# Minibinder design against a Verrucomicrobiota glutaredoxin domain-containing protein

Target sequence: MELTLYSRKWCSWCIDAKDYLKDKGYRFQEIDVGKDRQAYEDMKRLSAQTYVPTFVAGDKVLANFDTNQLEKFLTEHQISPQKTSC

Starting binder: SMRAKIRRLMRTIRRALKAANSMSAREIAILIALLQRRASAVMEEAGEYTPETDKLIELWRRVYRRLKRLAKAKAQ

This is the structural model for those sequences.
Amino acid sequence: MELTLYSRKWCSWCIDAKDYLKDKGYRFQEIDVGKDRQAYEDMKRLSAQTYVPTFVAGDKVLANFDTNQLEKFLTEHQISPQKTSC
Amino acid sequence: SMRAKIRRLMRTIRRALKAANSMSAREIAILIALLQRRASAVMEEAGEYTPETDKLIELWRRVYRRLKRLAKAKAQ
């Protein structure tokens, strides 16, 4: 399952989301919407919102979330971490 | 100028961190939200990454992590 995080470098919840995902062993693509205007437009279409962070797991989208909401989303959709180290 | 706005916000962020030592966890959470809004406004006005905006971003990321740790400690 493809995991994508739309983020901005200065966004506190984006910082939290990246830290959470990395700490738990999730692999994900990070897209910086502050650098990439087309990616920002794509994010808005996917989420129907203008806010970061936006997390996409396959066809499922979570927008404008904190780490508690992220944890619930991952559990609800049974998305497991993919650890890359021992 | 944009440089001046960035420097003012950086001073505000530094002062806010010092003031946070006397704040509750709830007050620090409110402070984080306020500073995040101000950083977003400055970055939107700048419209691009420059050496000055990179300094602001680096400072904010470091201060945010410190504020978060401080708030967590006060909530315990």
């Amino acid at each position: 399952m493809e995991l994508t995080l739309y983020s901005r470098k200065w966004c506190s919840w984006c910082i939290d989301a990246k830290d959470y995902l990395k700490d738990k062993g999730y692999r994900f693509q990070e897209i910086d919407v502050g650098k990439d205007r087309q990616a920002y437009e794509d994010m808005k279409r996917l989420s129907a919102q203008t806010y970061v962070p936006t997390f996409v797991a396959g066809d499922k989208v979570l927008a404008n979330f904190d780490t508690n909401q992220l944890e619930k989303f991952l559990t609800e959709h049974q998305i497991s971490p993919q650890k890359t180290s021992c | 100028s944009m440089r001046a706005k960035i420097r003012r916000l950086m001073r505000t962020i530094r002062r806010a961190l010092k003031a946070a030592n006397s704040m509750s966890a709830r007050e620090i959470a409110i402070l984080i939200a306020l500073l995040q809004r101000r950083a977003s406004a400055v970055m939107e006005e700048a419209g691009e990454y420059t050496p000055e905006t990179d300094k602001l971003i680096e400072l904010w990321r470091r201060v945010y992590r410190r504020l978060k740790r401080l708030a967590k400690a006060k909530a315990q």

Every structure and every effect on binding described here comes from computation, not from experiment.

## The binder loop and the helix 3 edge

The first design carries E48T, in the binder loop between helices 2 and 3, where E48 has no lasting contact with the target. The predicted verdict on E48T is essentially unchanged binding. T48 does not engage the target either, which probably explains the indifference. The starting binder remains the parent, the design on which mutations are made until one improves on it.

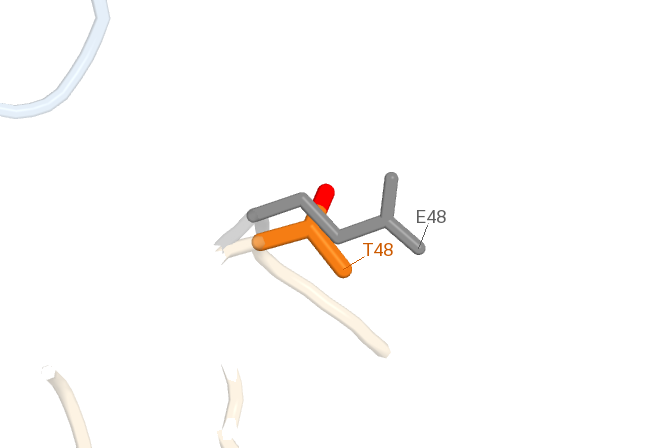
E48T, with the old side chain gray and the new one orange; target residues, blue in close-ups, are too distant to be drawn here. Each close-up shows one of several predicted models, with close polar atoms joined by dashes; a bond that most other predictions lack is treated as absent in the text.

Y64L changes a helix 3 tyrosine that lies against target S12, I15 and D16 and hydrogen-bonds to D16. The variant is expected to lose much of its affinity. It cannot be placed reliably on the target, so its contacts are unknown, but a branched leucine may be a poor substitute for a flat ring on this surface.

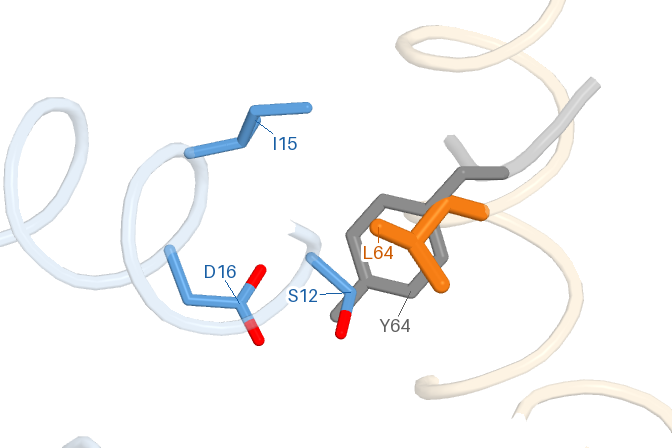
Y64L with target S12, I15 and D16.

K68N, a turn further along helix 3, replaces a lysine that forms a salt bridge with target D16. Versus the parent, K68N is predicted to bind worse. Its bound arrangement is uncertain; the likely cost is that a short, neutral asparagine cannot complement the aspartate's charge.

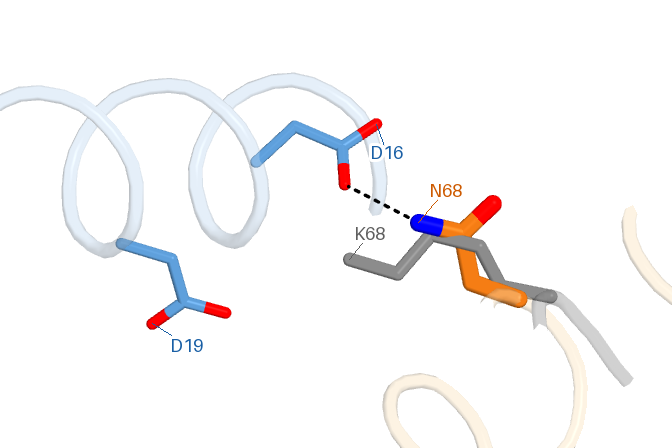
K68N with target D16 and D19.

## Around target W10

M43I+Y49D alters two binder residues that rest against target W10. M43 is on helix 2, while Y49, in the loop, also touches target G34 and K35 and hydrogen-bonds to D32. Set against the parent, the variant is a weaker binder in the prediction. No dependable structure emerges. Aspartate removes a ring and could repel target D32, but its effect cannot be separated from that of the isoleucine.

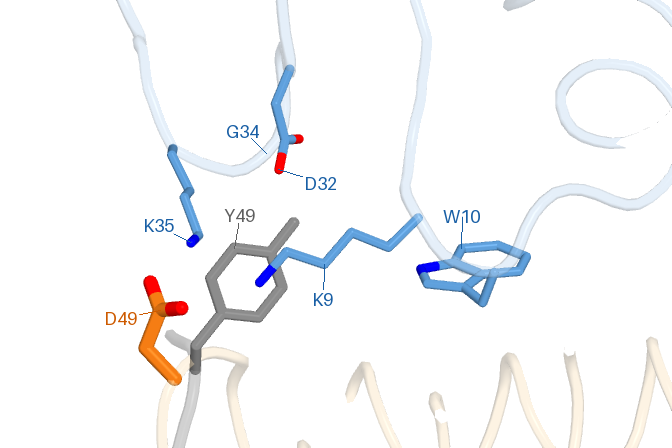
Y49D with target K9, W10, D32, G34 and K35.

I57Y replaces a helix 3 isoleucine nestled against target K9 and W10. The computed verdict is greatly reduced binding. The variant's position on the target is unresolved, though a plausible explanation is that tyrosine is too bulky for the space isoleucine fills.

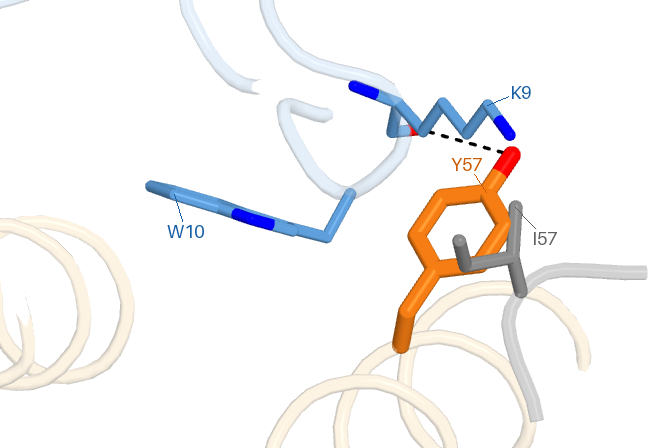
I57Y with target K9 and W10.

Q36T shortens a helix 2 glutamine that touches target W10 and C11 and hydrogen-bonds to the backbone of W10 and S12. The variant is expected to lose affinity. There is no trustworthy model of its contacts, but threonine probably lacks the reach to bond with the target backbone as the glutamine amide does.

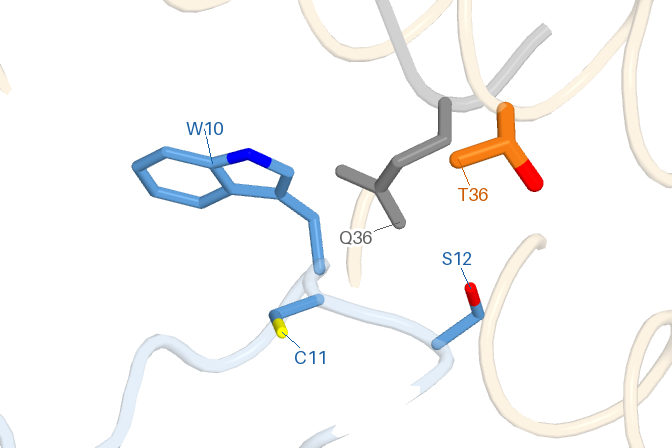
Q36T with target W10, C11 and S12.

Y49F removes only the hydroxyl from the loop tyrosine, which bonds to target D32 and lies against W10, G34 and K35. Versus the parent, Y49F is predicted to bind far worse. The complex cannot be modelled with confidence. Since phenylalanine keeps the ring, the result suggests that the hydroxyl and its bond to D32 matter greatly.

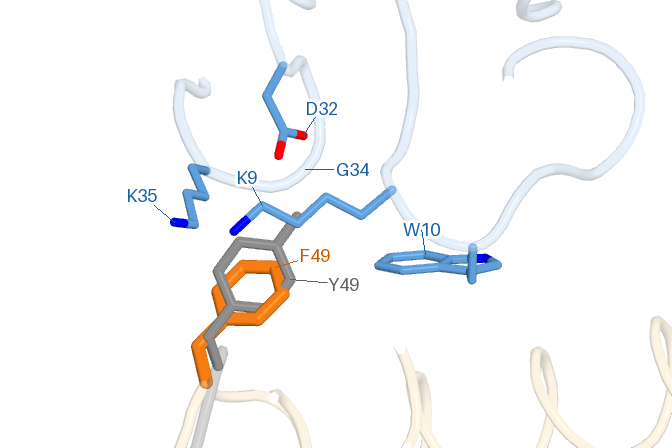
Y49F with target K9, W10, D32, G34 and K35.

S40H, still made on the starting binder, enlarges a helix 2 serine that hydrogen-bonds to target W10. Set against the parent, the variant is modelled as a stronger binder and becomes the new parent. H40 keeps a hydrogen bond to W10 and also presses against it, while binder R65 gains contact with target I15. A polar side chain longer than serine may meet the tryptophan more easily.

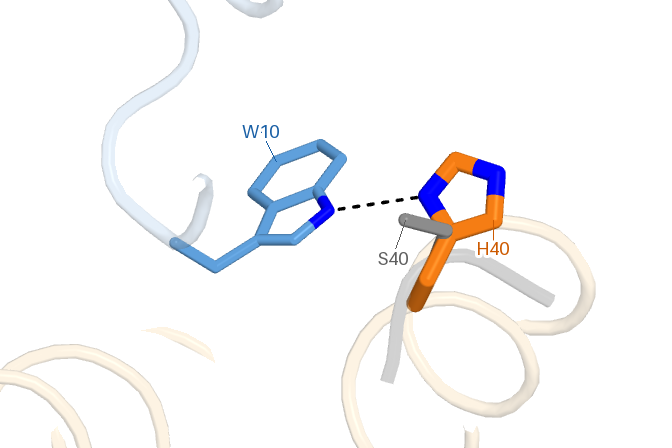
S40H with target W10.

## The middle of helix 3

R62E reverses the charge of a helix 3 residue that makes no consistent contact with the target. The predicted verdict is about the same binding, so the parent stays. E62 also remains out of contact, and its charge presumably lies too far from the interface to matter.

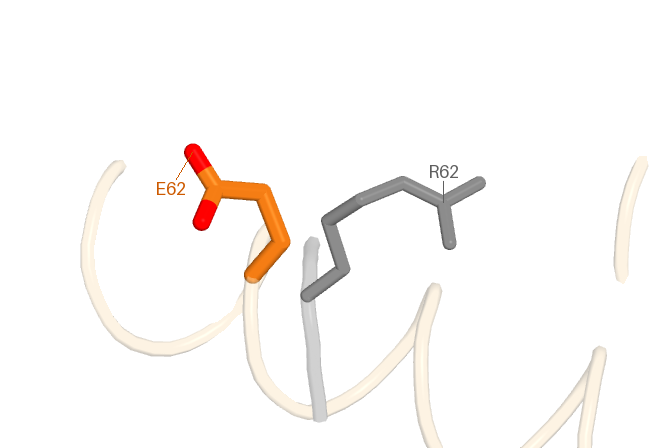
R62E, with no target residue near enough to be drawn.

R61V replaces the neighbouring arginine, which hydrogen-bonds to the backbone of target K9, touches I15 and sits near the positive charge of K18. The variant is expected to gain affinity, and R61V is carried forward with S40H. V61 gives up the hydrogen bond but stays against I15. Relief of the repulsion with K18 probably outweighs the lost bond.

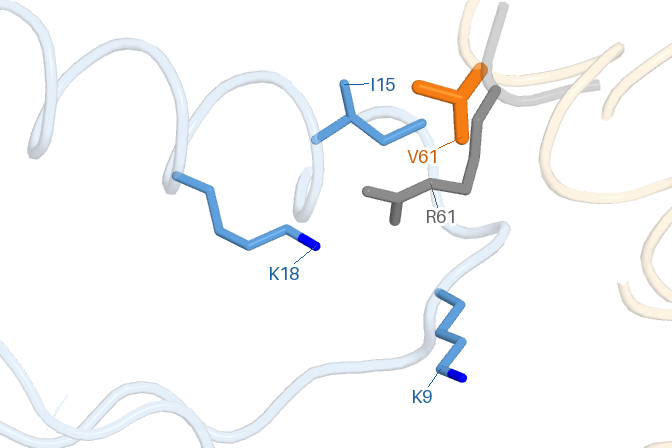
R61V with target K9, I15 and K18.

## The target loops at W10 and K35

Y49Q returns to the binder's loop tyrosine, which in this parent contacts target K9, W10, D32, G34 and K35 and still hydrogen-bonds to D32. Versus the parent, Y49Q is computed to bind worse and is dropped. Q49 retains only the contact with K35. Glutamine can form hydrogen bonds, but this site appears to need a ring that both fills the space and holds a donor next to D32.

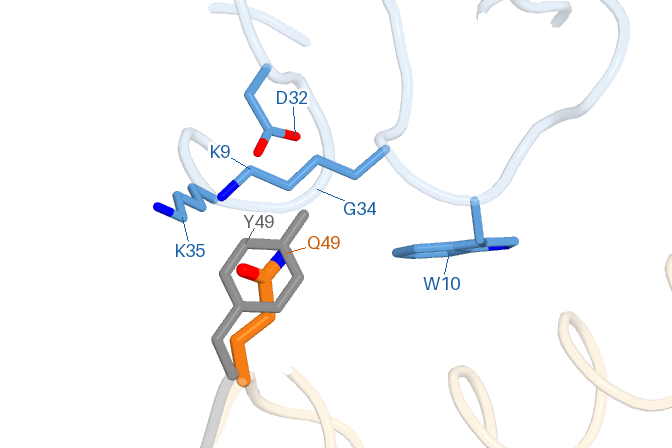
Y49Q with target K9, W10, D32, G34 and K35.

H40N+G47D changes the histidine that bonds to and leans on target W10, along with a loop glycine that has no stable target contact. Set against the parent, the variant is predicted to be a much stronger binder, and both mutations join the parent.

N40 keeps the hydrogen bond to W10 without the histidine's packing, and D47 only grazes target K35. Elsewhere, the backbones of binder M43 and A46 gain hydrogen bonds to K35, and binder Q36 adds one to target S12. The acidic loop may help draw in the lysine, and the smaller asparagine may let helix 2 settle, but neither mutation is tested alone.

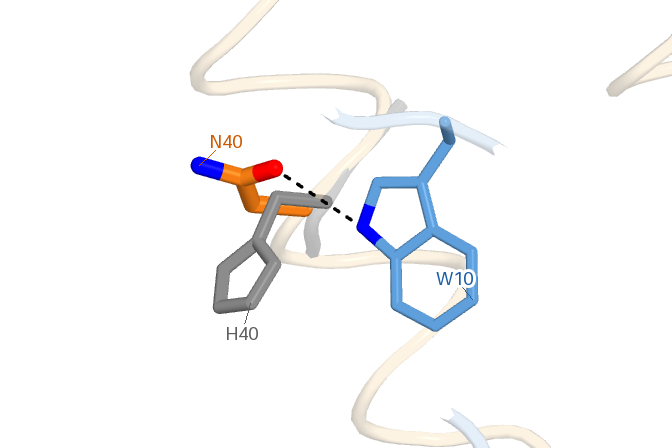
H40N with target W10.

## Helix 3 against the target helix

V61A trims the binder valine that rests on target I15. The modelled verdict is roughly unchanged binding, and the parent keeps valine. A61 hardly reaches I15, which suggests that the earlier gain at this position owes more to removing arginine than to valine's packing.

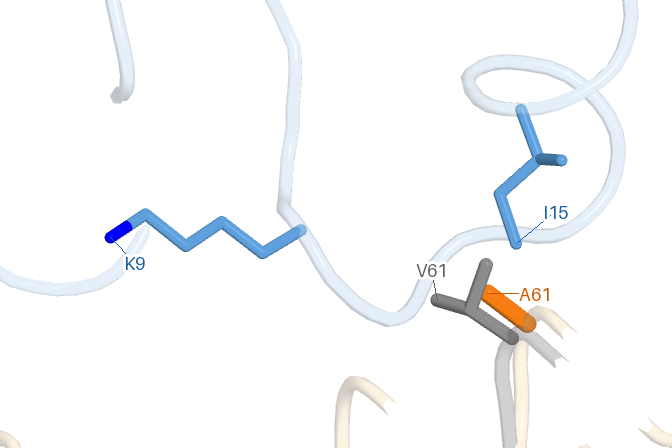
V61A with target K9 and I15.

Y64E puts an acid in place of the tyrosine that covers target S12, I15 and D16 and bonds to D16. The variant is expected to suffer a large loss of affinity. Its new contacts cannot be established. As with leucine, the flat ring is gone, and a negative charge beside D16 probably adds repulsion.

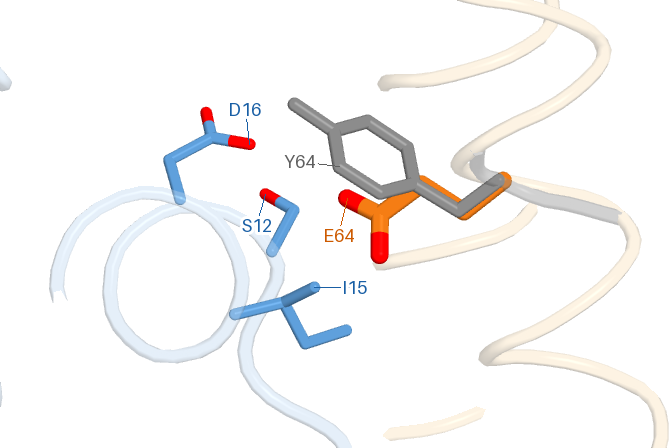
Y64E laid onto the earlier design's pose, with target S12, I15 and D16.

R65K exchanges an arginine that touches target I15 and forms a salt bridge with D19. Versus the parent, R65K is predicted to bind about equally well and is not adopted. K65 keeps the salt bridge and loses the I15 contact, so positive charge seems to be the main requirement here.

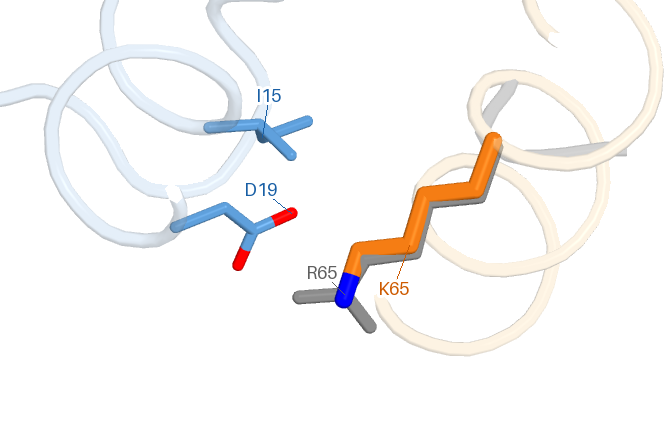
R65K with target I15 and D19.

## Helix 2 and the adjoining loop

Q36N+A46Q changes the glutamine that hydrogen-bonds to the backbone of target W10 and S12 and to the S12 side chain, plus a loop alanine whose backbone bonds to target K35. Set against the parent, the variant is computed to be a weaker binder.

N36 holds only the bond to the S12 backbone, Q46 preserves the bond to K35, and binder Y49 loses its contact with W10. Shortened reach at position 36 is a likely cause, in line with Q36T, although A46Q may contribute.

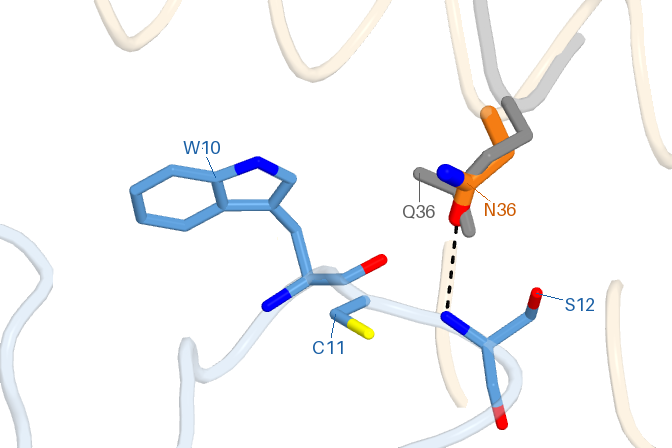
Q36N with target W10, C11 and S12.

M43A cuts back the methionine whose side chain lies on target W10 and whose backbone bonds to K35. The predicted verdict is sharply reduced binding. A43 still makes both interactions, so the contacts alone do not explain the loss. One possibility is that alanine buries much less of the tryptophan.

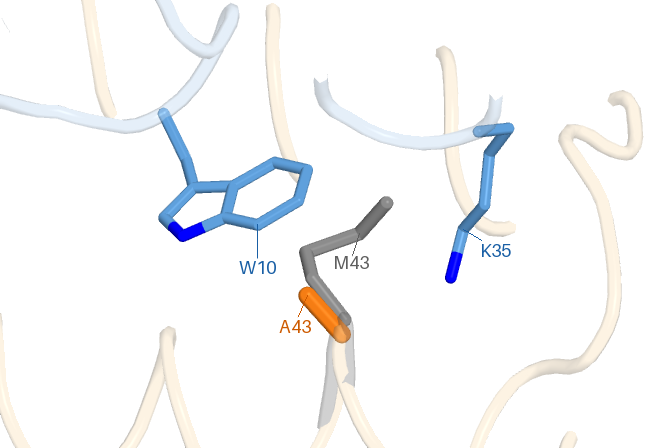
M43A with target W10 and K35.

## The flanks of the interface

E44L+Y64H alters a helix 2 glutamate that only brushes target K35, and the helix 3 tyrosine that spans target S12, I15 and D16 and bonds to D16. The variant is expected to keep about the parent's affinity, and neither mutation is retained.

L44 skims target R8, W10 and K35. H64 stays against S12 and I15 but no longer engages D16. Binder Q36 gains packing with target C11 and S12 and loses its bond to the W10 backbone. Given the leucine and glutamate results, a flat ring at position 64 may matter more than the bond to D16, though E44L could be offsetting a loss.

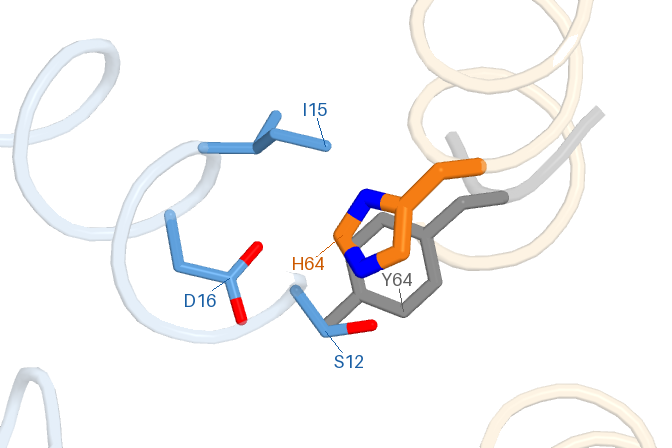
Y64H with target S12, I15 and D16.

V61A+R65G shrinks two helix 3 residues that contact target I15, of which R65 also pairs with target D19. Versus the parent, the variant is predicted to bind worse. A61 makes only glancing contact with I15, and G65 has no persistent partner. Because V61A alone is tolerated, R65G is the likelier cause: it removes the salt bridge, and glycine may also loosen the helix.

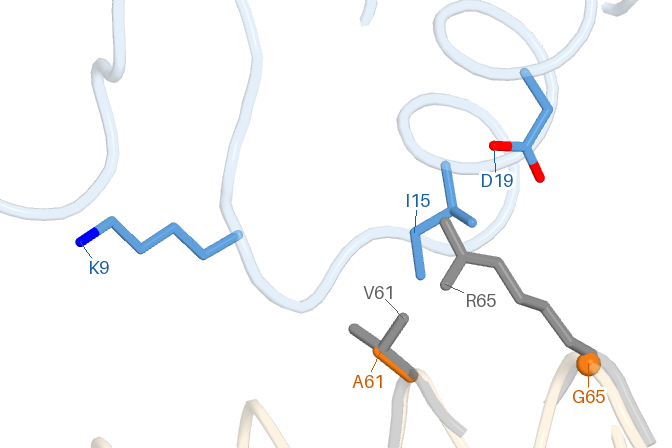
V61A+R65G with target K9, I15 and D19.

## What the target wants from a binder

The best design is the starting binder with S40N+G47D+R61V. It is predicted to bind far better than the start, and its interface is modelled with confidence.

Best design: SMRAKIRRLMRTIRRALKAANSMSAREIAILIALLQRRANAVMEEADEYTPETDKLIELWVRVYRRLKRLAKAKAQ

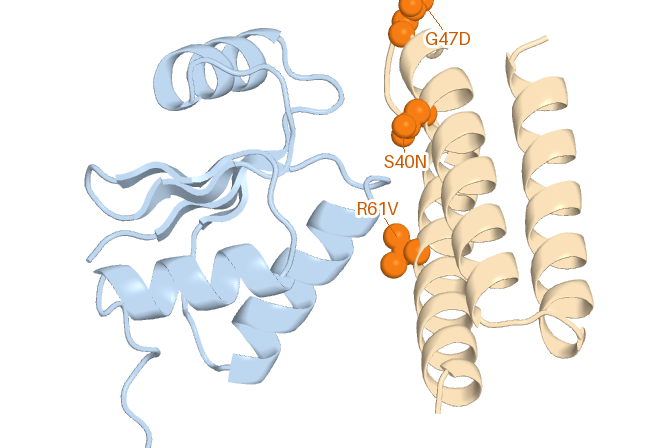
The whole final complex, with the target pale blue, the binder pale orange and the side chains that differ from the start as orange spheres.

The predictions favor a binder that surrounds target W10. Binder M43, Y49, I57 and W60 supply the packing, while Q36 and W60 hydrogen-bond to the tryptophan's backbone; W60 itself is never varied. The preferred side chains are a long amide at 36, a long hydrophobic group at 43, a compact one at 57, and tyrosine at 49, with its hydroxyl reaching target D32. Position 40 suits a hydrogen-bonding residue larger than serine. The best combination pairs N40 with D47, in a complex where the binder backbone bonds to target K35.

Along the target helix, the predictions favor a flat ring at binder position 64 over target S12 and I15, a small nonpolar residue at 61, and positive charges at 65 and 68 facing target D19 and D16. The mutations tried at binder positions 48 and 62 make little difference.

The changes the predictions disfavor in the binder are shortening 36 or 43, adding a bulky ring at 57, removing the hydroxyl or ring at 49, placing leucine or glutamate at 64, neutralizing 65 or 68, and leaving a positive charge at 61 beside target K18.